Scientist: The target is YqzH, an uncharacterized protein from Bacillus subtilis: MEKFVEKMLGQALRQYGRNVAIDPLSPYEKQSLKAALQERRNEEPDEDLHAHIEDIIYDYVTNQGLFS

The starting binder is an antibody Fv: VH: EVQLVESGGGLVQPGRSLRLSCTASGFTFSDYLMSWVRQAPGKGLEWVAEILTEANGAHTEYAESVKGRFTISRDDSKSIVYLQMNSLRTEDTALYYCTRISSLYDPKTGYQYYWLDVWGKGTTVTVSS VL: DIQMTQSPSSVSASVGDRVTITCRASQSVRKKLNWYQQKPGKAPKLLIYAASKLESGVPSRFSGSGSGTDFTLTISSLQPEDFASYFCQQHRGMTATFGGGTKVEME

Where does it sit?

Colleague: Across a largely helical, acidic surface, around target Y16, R40, D55, Y58, D59 and T62. The structures, and each verdict on whether binding rises, falls or holds, are computed rather than measured. Numbering is sequential along each chain. Binder residues are marked heavy or light, and all others are the target's.

Scientist: Call the best design so far the baseline. What comes of the first step, heavy Y114H with light M94R?

Colleague: Predicted binding is about the same, so neither edit is kept. Heavy H114 retains the tyrosine's contact with Y58 and hydrogen bond to T62, but loses the bond to D59. Light R94 still lies against Y16 and Y58 and adds a hydrogen bond to Q15. Loss and gain may cancel.

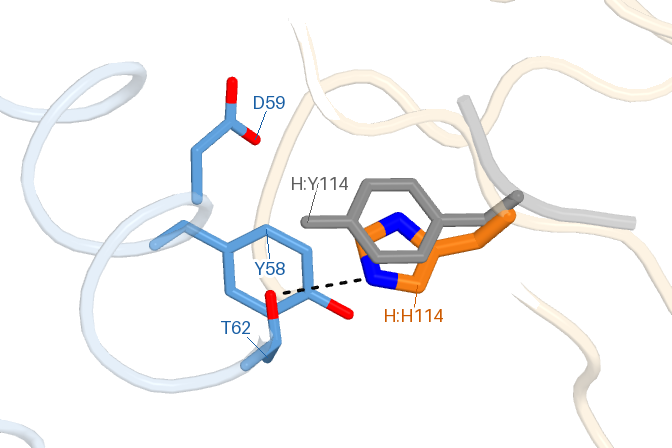
Heavy Y114H, with the old side chain gray, the new one orange, and target Y58, D59 and T62 blue. These views use one predicted model apiece and draw its polar contacts as dashes; some don't hold up in repeat predictions, and the text doesn't count them.

Scientist: And heavy S102T with light V29I?

Colleague: Computed binding hardly moves, and the baseline stays. Neither position makes lasting contact with the target, before or after gaining its extra carbon.

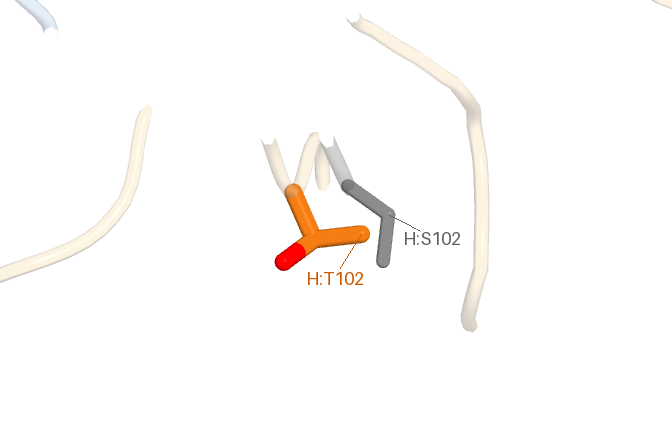
Heavy S102T, with no target residue near enough to draw.

Scientist: What about heavy G57A, heavy Q112N and light M94P?

Colleague: That design is predicted to bind far more tightly and becomes the baseline. Heavy A57 rests against Y16 and makes a backbone-to-backbone hydrogen bond, where glycine had no stable contact. The shorter heavy N112 stays against D59 and N63, adding hydrogen bonds to T62 and, through its own backbone, D59. Light P94 keeps Y58 but lets go of Y16. Alanine and proline may also steady their loops, though no single edit can take the credit.

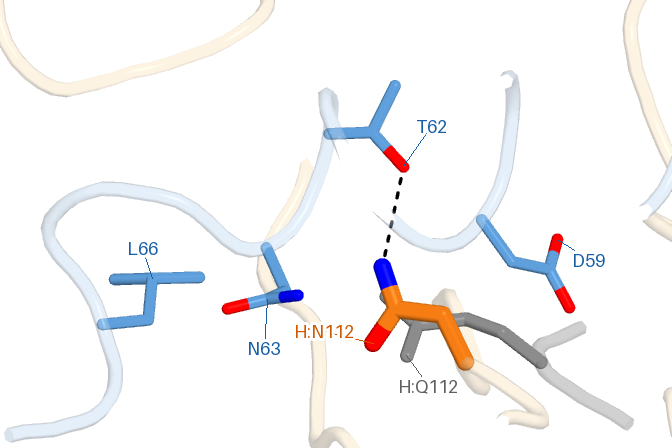
Heavy Q112N beside target D59, T62, N63 and L66.

Scientist: How do heavy Y111R and light R92N fare?

Colleague: They are expected to leave affinity much as it is, and are dropped. Heavy R111 forms a salt bridge with E39, but loses the tyrosine's hydrogen bond to E43 and brings positive charge near R40. Light N92 gives up salt bridges to E44 and D55. The contacts don't explain why those losses cost so little.

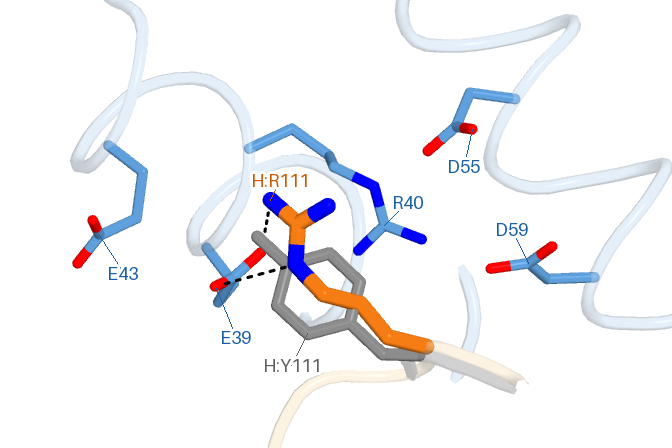
Heavy Y111R near target E39, R40 and E43.

Scientist: Heavy P107V with heavy T109R?

Colleague: The model finds binding about equally likely, so the baseline holds. Heavy 107 merely grazes the target, at F67 before and Y28 after. Heavy R109 repeats the threonine's contact with E39 and its backbone's hydrogen bond to R40, without gaining a salt bridge.

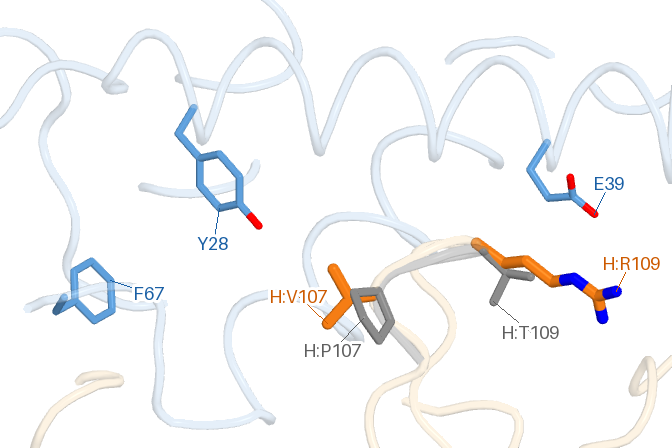
Heavy T109R and P107V with target Y28, E39 and F67.

Scientist: What does heavy G110E do?

Colleague: Computed binding goes down sharply, and the edit is rejected. The binder's backbone still bonds to R40, but the new carboxylate sits close to E39. Repulsion between the two acids is the likely cause.

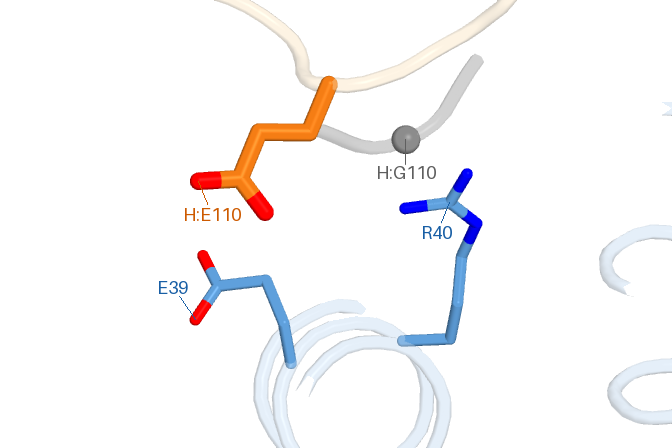
Heavy G110E by target E39 and R40, with the old binder overlaid on the new pose.

Scientist: And heavy G110Y with heavy Y111H?

Colleague: This step is expected to enhance affinity, and both edits join the baseline. Heavy Y110 preserves the backbone bond to R40 and lays an uncharged ring on A35, A36 and E39, helical surface that glycine cannot cover. Heavy H111 gives up E39, keeps the hydrogen bond to E43 and adds one to R40. Either edit could be responsible, or both.

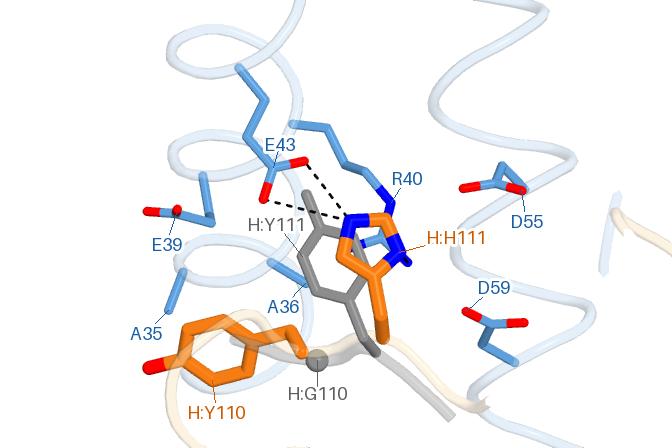
Heavy G110Y and Y111H alongside target A35, A36, E39, R40 and E43.

Scientist: What happens with heavy E50Y and heavy Y105H?

Colleague: Predicted binding is far weaker, so both are discarded. Heavy E50's hydrogen bond to Y58 disappears, and the tyrosine only brushes Y16 and Y58. Heavy H105 scarcely reaches N63, which the larger ring rested on. Heavy L52 also loses Y16 and T62, suggesting a disturbed fit, but the two edits' effects can't be separated.

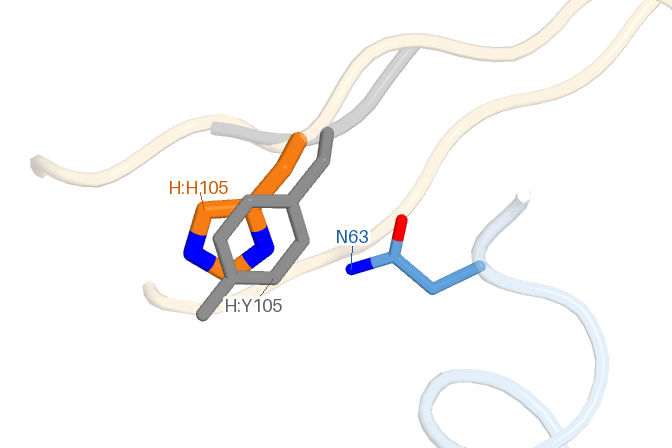
Heavy Y105H next to target N63.

Scientist: Heavy N56E together with heavy H59G?

Colleague: Expected affinity is roughly unchanged, and the baseline stands. Heavy E56 still touches V61 but no longer bonds to its backbone. Heavy G59 loses the histidine's contacts with Q15 and Y16. Those interactions appear dispensable, or are offset by small gains elsewhere.

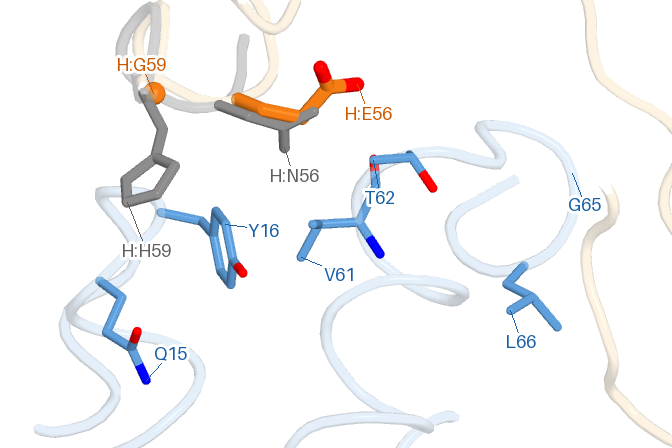
Heavy N56E and H59G with target Q15, Y16 and V61.

Scientist: Suppose heavy Y114H returns, now with heavy Y105F?

Colleague: Computed binding goes up, and both are carried forward. Without the hydroxyl, heavy F105 keeps N63 and also meets F67, a suitably hydrophobic partner. Heavy H114 holds Y58 and T62 while again losing the bond to D59. Its earlier pairing was neutral, which points tentatively to the phenylalanine, although the partner edit and baseline differ.

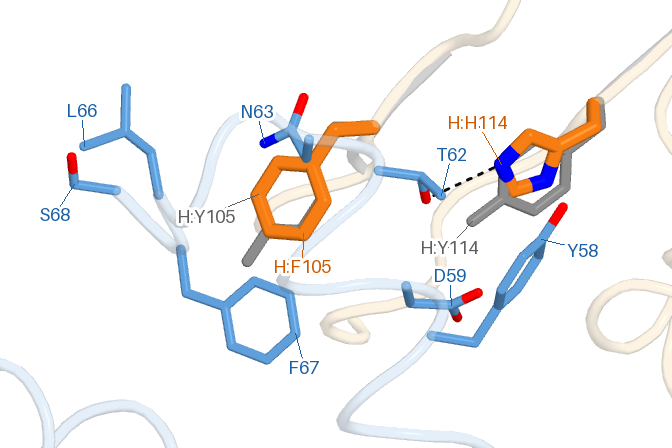
Heavy Y114H and Y105F among target Y58, D59, T62, N63 and F67.

Scientist: What of heavy A57I and light G93L?

Colleague: Predicted binding stays about level, so neither is adopted. Both positions previously only skimmed the target. Heavy I57 now presses on Y16 and G17, and light L93 on E54, but light K32 loses its salt bridge to D55, perhaps offsetting the added contact.

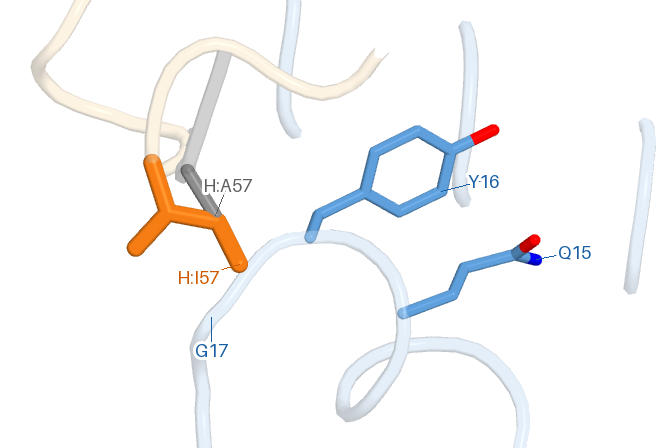
Heavy A57I beside target Q15, Y16 and G17.

Scientist: And heavy F105Y with heavy Y110L?

Colleague: That design is predicted to bind more weakly and is set aside. In the baseline, both rings touch F67. Heavy Y105 keeps N63, and heavy L110 keeps A35, A36 and the backbone bond to R40, but neither reaches F67. Losing that aromatic contact plausibly contributes.

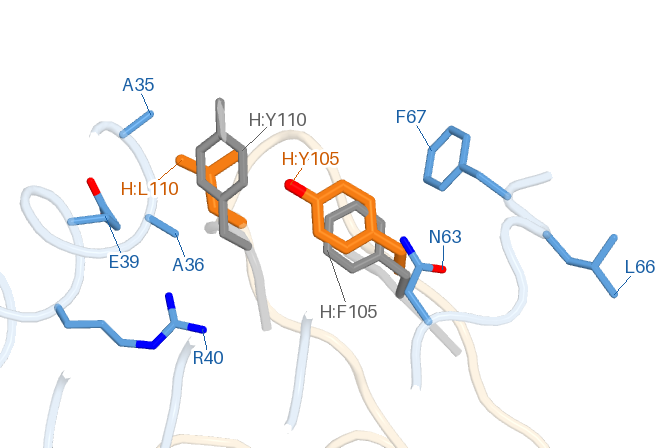
Heavy Y110L and F105Y with target A35, A36, R40, N63 and F67.

Scientist: How about heavy Y110G with heavy H114R?

Colleague: There is little change in computed binding, so the baseline remains. Glycine keeps the backbone bond to R40 but abandons A35, A36 and F67, and heavy F105 loses F67 too. Heavy R114 retains the Y58 contact and T62 hydrogen bond while adding a salt bridge to D59, which may compensate.

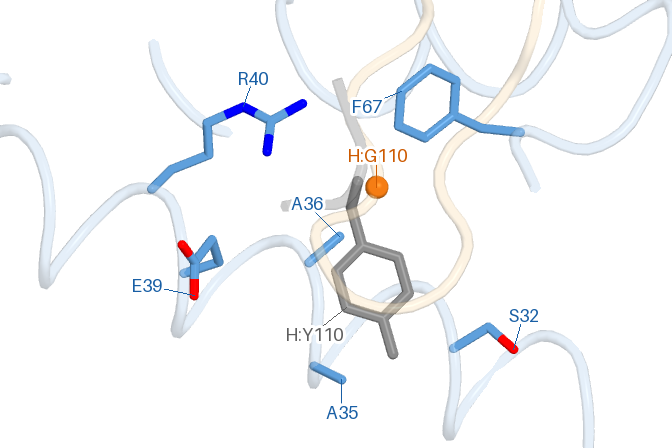
Heavy Y110G near target A35, A36, R40 and F67.

Scientist: What does light R30Y give?

Colleague: Slightly stronger predicted binding, and the edit is kept. The arginine's salt bridges to E43 and E44 give way to a ring that lies against both and hydrogen-bonds to E43. Exposed salt bridges are often worth little in water, which may explain the narrow advantage.

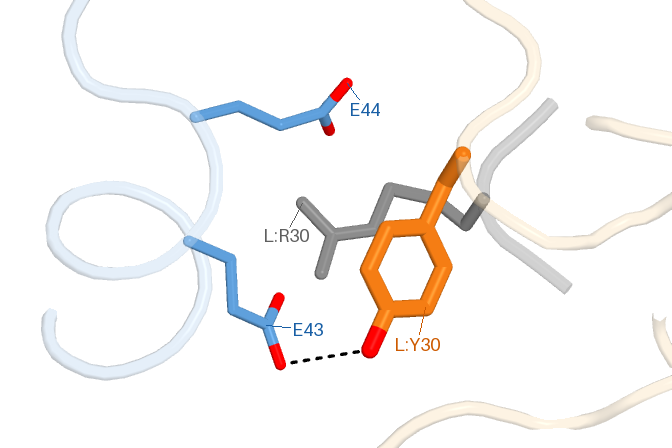
Light R30Y beside target E43 and E44.

Scientist: Which design comes out best overall?

Colleague: The one carrying heavy G57A, Y105F, G110Y, Y111H, Q112N and Y114H, with light R30Y and M94P. It is predicted to bind far more tightly than the start, with a confidently modelled interface: VH: EVQLVESGGGLVQPGRSLRLSCTASGFTFSDYLMSWVRQAPGKGLEWVAEILTEANAAHTEYAESVKGRFTISRDDSKSIVYLQMNSLRTEDTALYYCTRISSLFDPKTYHNYHWLDVWGKGTTVTVSS VL: DIQMTQSPSSVSASVGDRVTITCRASQSVYKKLNWYQQKPGKAPKLLIYAASKLESGVPSRFSGSGSGTDFTLTISSLQPEDFASYFCQQHRGPTATFGGGTKVEME

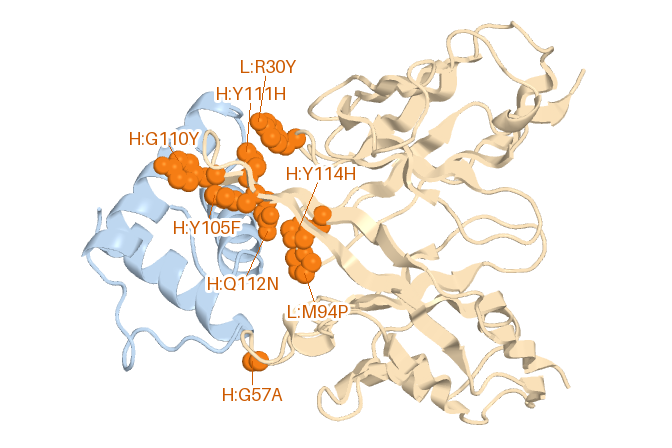
The whole final complex, with the target pale blue, the binder pale orange and side chains that differ from the start as orange spheres.

Scientist: So what does this target want from a binder?

Colleague: The predictions favor hydrogen bonding around Y58, D59 and T62, from heavy E50, N112 and H114 and light H91, with heavy L33, heavy L52 and light P94 supplying nonpolar contact. The largest gain comes with heavy A57, heavy N112 and light P94 together. They also favor aromatic rings at heavy 105 and 110 for F67, A35 and A36, and polar rings at heavy 111 and light 30 for E43. Light K32 and R92 pair with the target's acids, though extra positive charge brings no reliable gain.

The predictions argue against an acid at heavy 110, beside E39. On the less certain evidence of paired edits, they also disfavor replacing heavy E50 with a bulky ring, or surrendering F67 without a compensating contact.